# Editing a helical minibinder against a phage terminase small subunit

A phenylalanine stands out from one of the target's helices, offering its flat, nonpolar ring to a binder. The site around it mixes other hydrophobic side chains with serines, asparagines and charged groups. The target is the P27 family phage terminase small subunit of Staphylococcus auricularis.

Target sequence: MNKDDLRAYLESQLDMSNQVNQEKVNRYIKLVDVFENLRDAIDDYGYIVETENGSQKFIKPNPALSELNKVSTSINNLERAMKLDKQETDDKPKKKALLDE

The starting minibinder has 69 residues and meets the target with two helices.

Starting sequence: MTIEQLEEMHRLYLRIIALNERIVSLYERLEAARGDEEEVARLEEELAEAIRAYDENNERFNAVEAQAN

Predicted starting complex, target first:
């Protein structure tokens, strides 16, 4: 996947002079890389792992499935954090709340 | 773990892969659609829907995994 386009879009939507936003974009790109590496590992080794106990074989999910789900959760949480920063600002003029006068 | 549980985890895995690819594609399309307010609005709605489906998929995966333990 072309991560340069992904980064360019995210940087166009956020105030990049804010170091918190710089860190969010960096973390997002890194998490997408980890997601893709886990996907590739599952593709290479399969989603099922056979184990043996004596003469019997057991089937269990590849542990990377759980890790991929955790990474995907982190990606989505960070996505939401960036959407909130785009749509709303921290600069809330509390003086405008004097409408009750 | 039952075969049904393993098959459900596999379906959820395939679905989260597809959703991730869709979200990444939507970001690329949003970058390409800069300046087209109608297309950006449409793509942002699709992105919000994909993010909701992504969350639902994560929660379902957690539920199936917990049942298996």
């Amino acid at each position: 996947m072309n991560k340069d386009d992904l980064r360019a879009y995210l940087e166009s939507q956020l105030d990049m002079s804010n170091q918190v936003n710089q860190e969010k974009v960096n973390r997002y790109i890194k998490l997408v890389d980890v997601f893709e590496n886990l996907r590739d590992a599952i593709d290479d080794y399969g989603y099922i792992v056979e184990t043996e106990n004596g003469s019997q074989k057991f089937i269990k999910p590849n542990p990377a499935l759980s890790e991929l789900n955790k990474v995907s959760t982190s990606i989505n949480n960070l996505e939401r954090a960036m959407k909130l920063d785009k749509q709303e600002t921290d600069d809330k003029p509390k003086k405008k709340a004097l409408l009750d006068e | 773990m039952t075969i049904e549980q393993l098959e459900e985890m596999h379906r959820l895995y395939l679905r989260i892969i597809a959703l991730n690819e869709r979200i990444v594609s939507l970001y690329e399309r949003l970058e390409a659609a800069r300046g087209d307010e109608e297309e950006v609005a449409r793509l942002e709605e699709e992105l919000a829907e994909a993010i909701r489906a992504y969350d639902e998929n994560n929660e379902r995966f957690n539920a199936v995994e917990a049942q298996a333990n």

All structures and binding outcomes here are computed predictions, with no experimental measurement behind them. Each step makes one edit to the binder and compares it with the running best, which is initially the starting design.

## Step 1: H10->W

Here we examine H10->W, which diminishes predicted binding. In the binder's first helix, H10 rests against target Y47. With tryptophan, the binder cannot be placed reliably, perhaps because the double ring is too bulky. The edit is dropped.

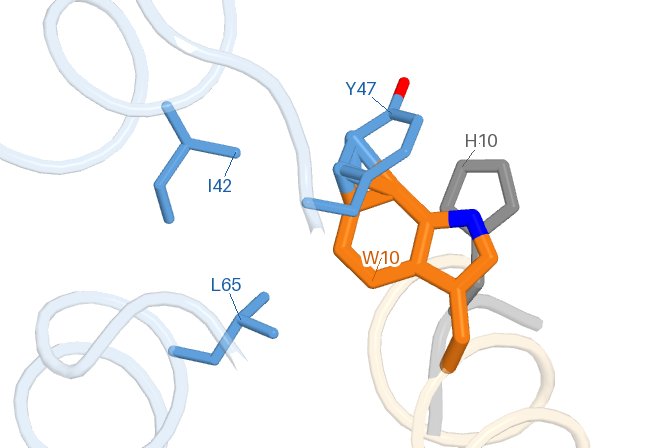
H10->W near target I42, Y47 and L65, with the old side chain gray, the new one orange and target residues blue. Each close-up shows one of several predicted models, with close polar atoms joined by dashes; the text counts only contacts that most of the models share.

## Step 2: Y13->F

Let's talk about Y13->F. It hurts modelled binding and is set aside. Y13, in the first helix, lies against target I42, L65 and L68 and hydrogen-bonds to target D43. Phenylalanine lacks the hydroxyl and yields no dependable complex, so that bond may help seat this particular design.

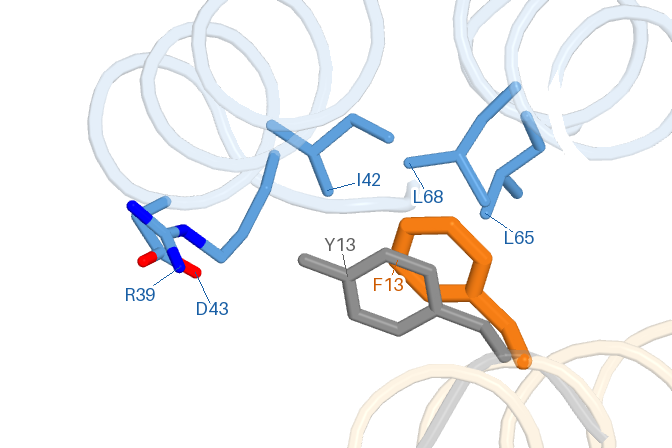
Y13->F, overlaid on the earlier design's pose, with target R39, I42, D43, L65 and L68.

## Step 3: V24->F

After V24->F, predicted binding is greatly improved. This first-helix valine reaches only target M1, while phenylalanine also reaches target L6 and V32. A larger hydrophobic group probably fills space that valine leaves open. Binder I51 loses contact with target E79, but the variant becomes the running best.

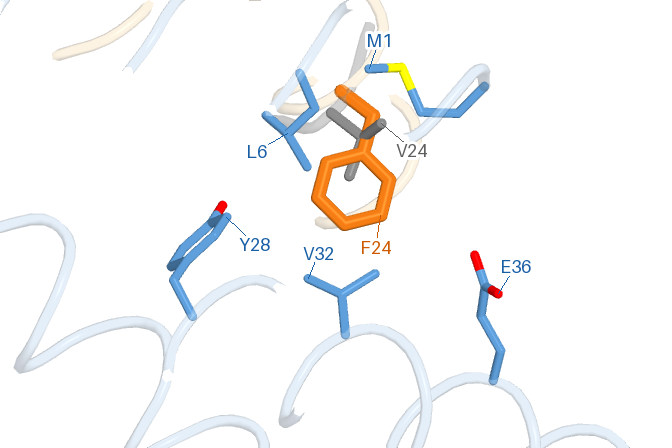
V24->F among target M1, L6, Y28, V32 and E36.

## Step 4: H10->I

With H10->I, computed binding improves over the running best. Isoleucine touches target Y47 as histidine does, and binder Y13 now meets that ring too. A compact nonpolar side chain plausibly suits this spot better than polar histidine or bulky tryptophan. The edit is carried forward.

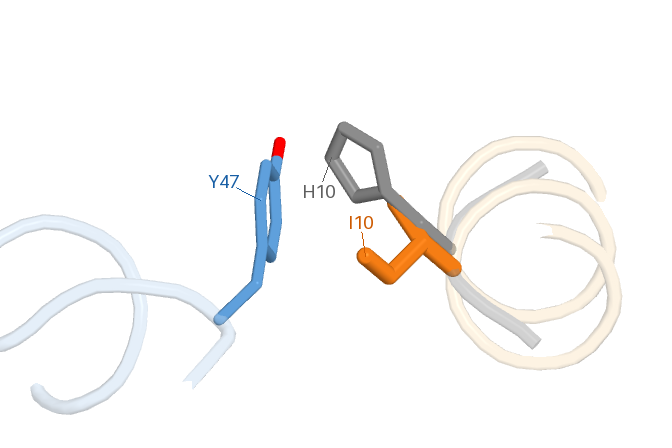
H10->I beside target Y47.

## Step 5: Y27->R

Y27->R is expected to render the binder far less potent at binding, and is dropped. In the first helix, Y27 sits against target M1, L6 and Y9. Arginine leaves the binder's placement uncertain, possibly because a charge is costly to bury among these largely nonpolar neighbours.

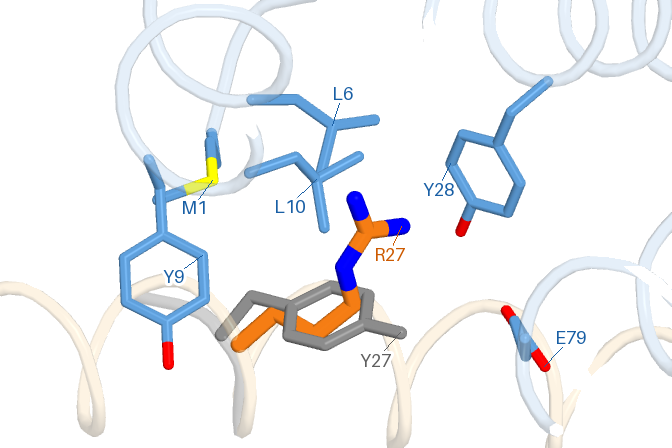
Y27->R, overlaid on the earlier design's pose, with target M1, L6, Y9, L10, Y28 and E79.

## Step 6: Y54->R

Next we examine Y54->R, which greatly enhances predicted binding. In the second helix, Y54 leans on target S72 and N76. Arginine keeps the N76 contact and forms a salt bridge with target E79, a likely source of the gain.

Elsewhere, binder N20 gains a hydrogen bond to target S72 and binder I17 reaches target L68, while binder R34 loses its bond to target S12. The edit joins the running best.

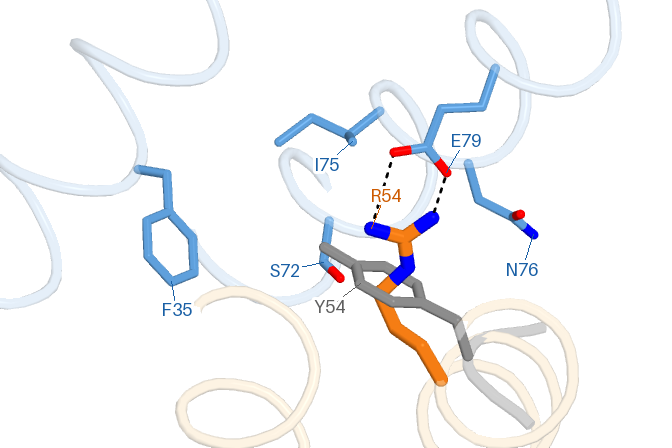
Y54->R with target F35, S72, I75, N76 and E79.

## Step 7: F24->I

Let's turn to F24->I. It hardly changes modelled binding, so F24 stays. The ring by now contacts target M1, Y28, V32, F35 and I75, whereas isoleucine touches only M1. Binder I16 gains contact with target F35, but the salt bridge from binder E21 to target R39 disappears. The contacts do not explain why these losses cost so little.

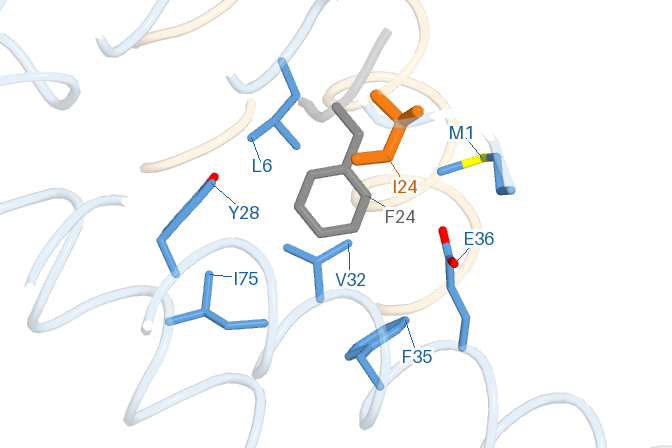
F24->I among target M1, L6, Y28, V32, F35, E36 and I75.

## Step 8: Y13->M

After Y13->M, predicted binding is about unchanged, and Y13 is retained. Methionine keeps contact with target Y47, L65 and L68, trading I42 for N69. Unlike in step 2, the tyrosine has no bond to target D43 to lose, which may be why a flexible nonpolar chain can stand in.

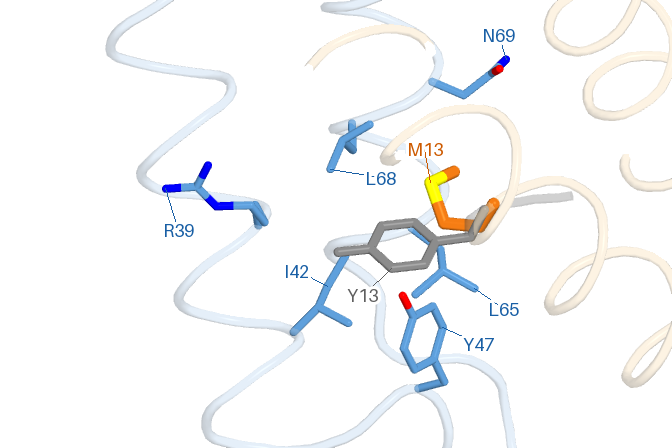
Y13->M with target R39, I42, Y47, L65, L68 and N69.

## Step 9: E65->Q

With E65->Q, computed binding holds steady. Near the end of the second helix, both glutamate and glutamine hydrogen-bond to target S66, suggesting that the charge is dispensable. The running best keeps E65.

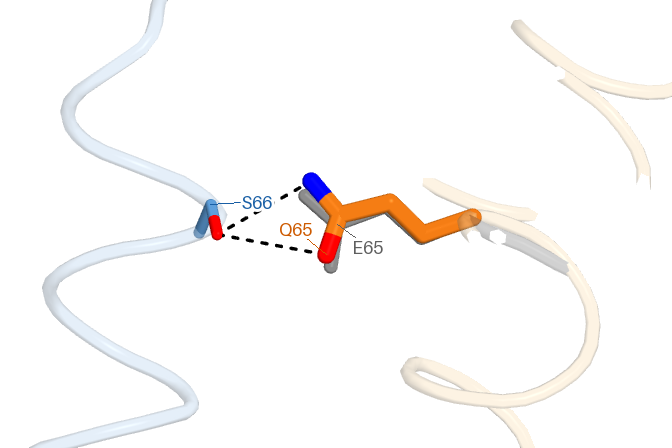
E65->Q beside target S66.

## Step 10: E65->M

E65->M is expected to leave the binder about equally potent at binding, and is not kept. Methionine only grazes target S66 and gives up the hydrogen bond, so the bond itself seems to add little.

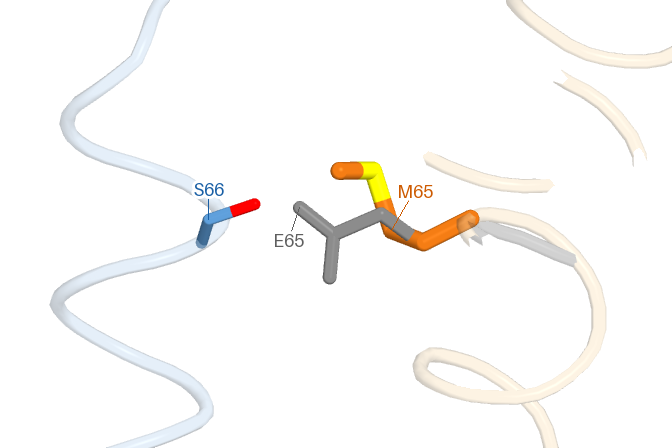
E65->M beside target S66.

## Step 11: F61->D

Here we consider F61->D, which sharply diminishes predicted binding. F61, in the second helix, covers target L65, S66 and N69. Aspartate offers just a hydrogen bond to N69, and binder M1 and M9 lose touch with target P61. A short, charged group probably cannot replace the ring's broad nonpolar surface. F61 stays.

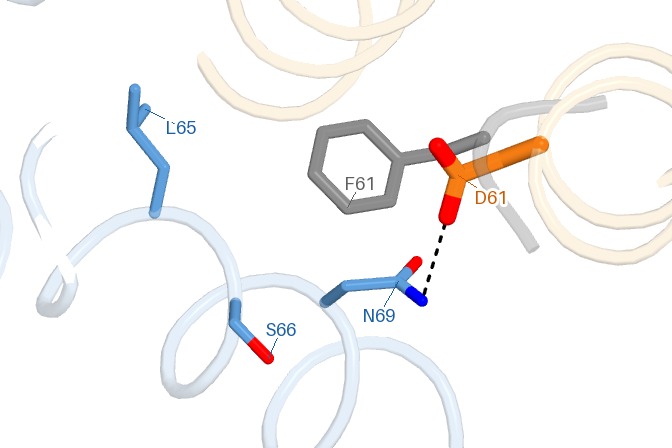
F61->D with target L65, S66 and N69.

## Step 12: A48->G

Let's talk about A48->G. It makes little difference to modelled binding and is not adopted. Either residue at this second-helix position merely brushes target D85, so the methyl group apparently contributes little.

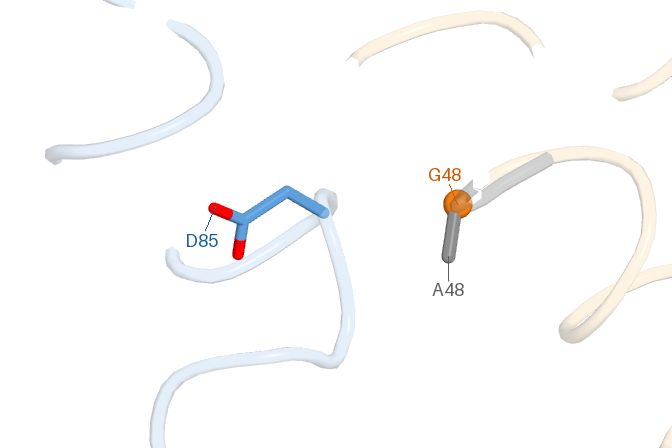
A48->G beside target D85.

## Step 13: I23->H

After I23->H, predicted binding is reduced. The first-helix isoleucine scarcely reaches target E79, and histidine hydrogen-bonds to it. However, binder N20 loses its bond to target S72, binder E21 its salt bridge to target R39, and binder F24 its contact with target Y28. These losses may outweigh both the new bond and added packing by binder I16. The edit is dropped.

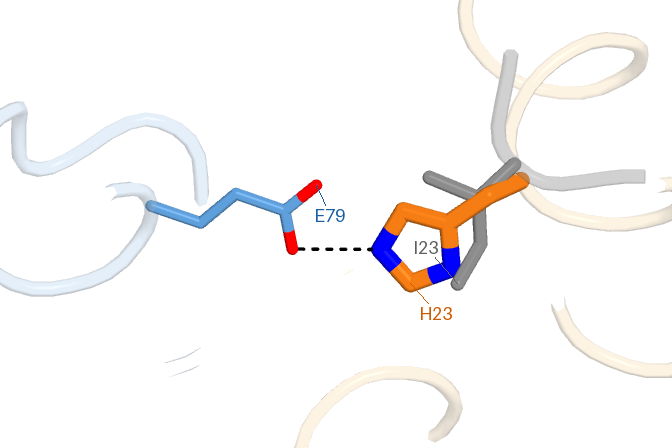
I23->H beside target E79.

## Step 14: Y27->I

With Y27->I, computed binding stays level with the running best, which keeps Y27. Isoleucine retains target L6 and Y9 but loses target L84 and E79, including the hydrogen bond tyrosine now makes to E79. Binder I51 picks up the L84 contact. Read alongside the arginine variant, this suggests that nonpolar packing matters more here than the hydroxyl.

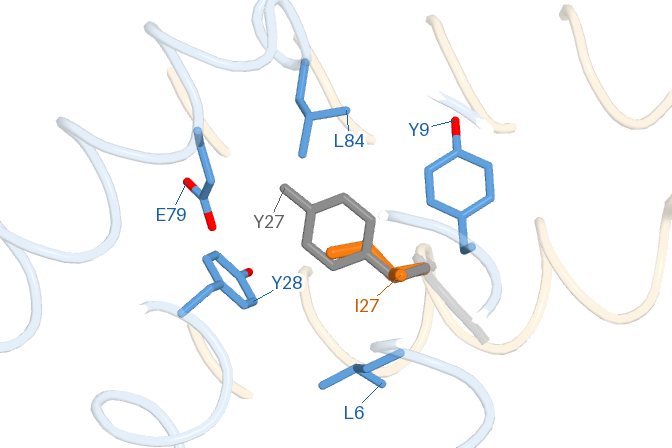
Y27->I with target L6, Y9, Y28, E79 and L84.

## Step 15: L14->M

L14->M is expected to leave binding about as strong as before. Both side chains rest on target Y47 from the first helix, as one might expect of nonpolar residues of similar size. L14 remains.

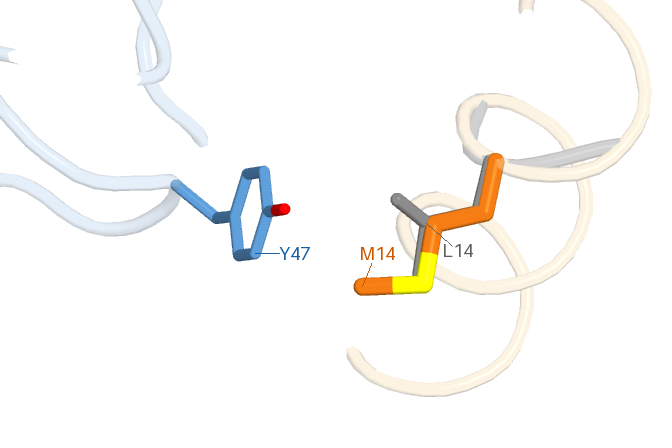
L14->M beside target Y47.

## Step 16: N62->K

Now we examine N62->K, which leaves predicted binding essentially unaffected. N62, in the second helix, hydrogen-bonds to target N69, which lysine only skims. Binder E44 also loses its salt bridge to target K86. Neither interaction appears essential, and the edit is not kept.

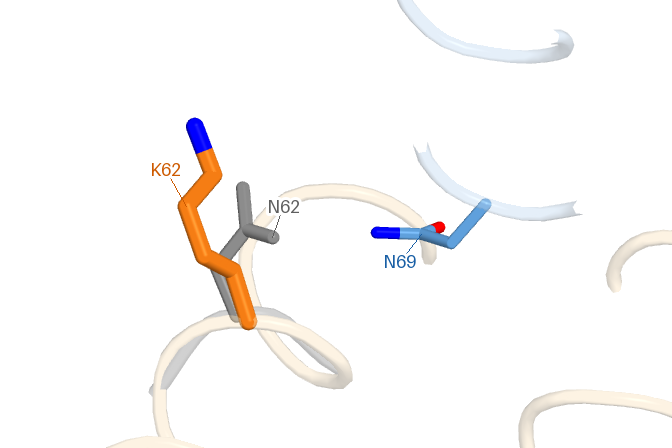
N62->K beside target N69.

## Step 17: R54->H

Let's look at R54->H. It hurts modelled binding badly, so R54 stays. Histidine touches and hydrogen-bonds to target S72 and N76, but the salt bridge to target E79 is gone, as is the bond from binder N58 to target S72. Both histidine and tyrosine fall well behind arginine, which points to the value of a long, positively charged side chain.

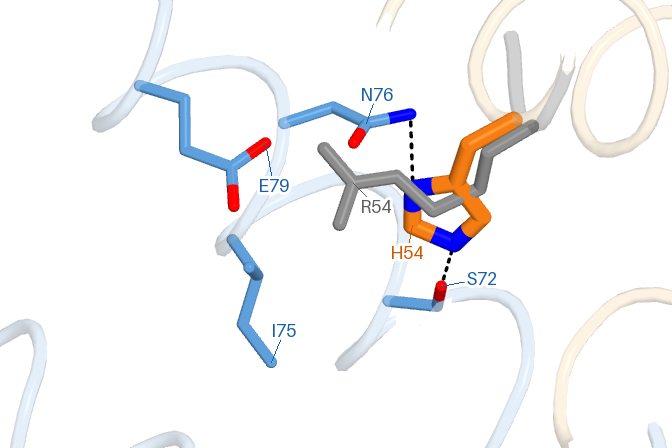
R54->H with target S72, I75, N76 and E79.

## The overall best design

The best design carries V24->F, H10->I and Y54->R. It is predicted to bind far better than the start, and its interface is modelled with confidence.

Final sequence: MTIEQLEEMIRLYLRIIALNERIFSLYERLEAARGDEEEVARLEEELAEAIRARDENNERFNAVEAQAN

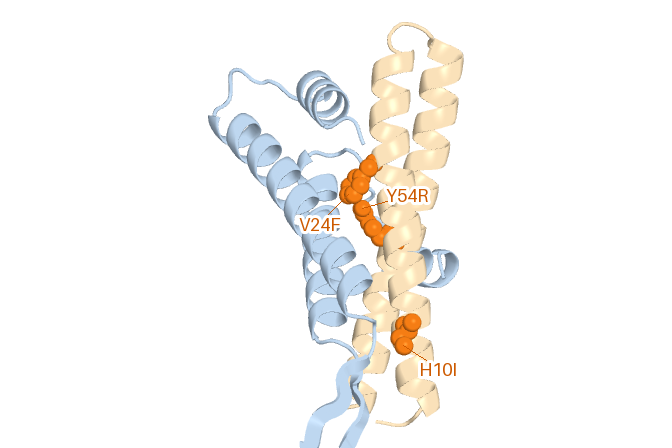
The whole final complex, with the target pale blue, the binder pale orange and the side chains that differ from the start as orange spheres.

## What this target wants from a binder

Along the binder's first helix, the predictions favor nonpolar packing. Position 10 does best with compact isoleucine against target Y47. Position 24 prefers a hydrophobic residue larger than valine: phenylalanine, which reaches target V32 and F35, or isoleucine. Position 27 takes tyrosine or isoleucine against target L6 and Y9. Position 13 takes tyrosine or, in the improved design, methionine against target L65 and L68.

On the second helix, the predictions favor arginine at 54, paired with target E79, and phenylalanine at 61, lying over target L65, S66 and N69. Binder positions 14, 48, 62 and 65 tolerate the edits tried.

The predictions most strongly disfavor arginine at 27, aspartate at 61 and loss of the salt bridge at 54. They also count against tryptophan at 10, phenylalanine at 13 where tyrosine bonds to target D43, and histidine at 23, whose new hydrogen bond comes with lost contacts nearby.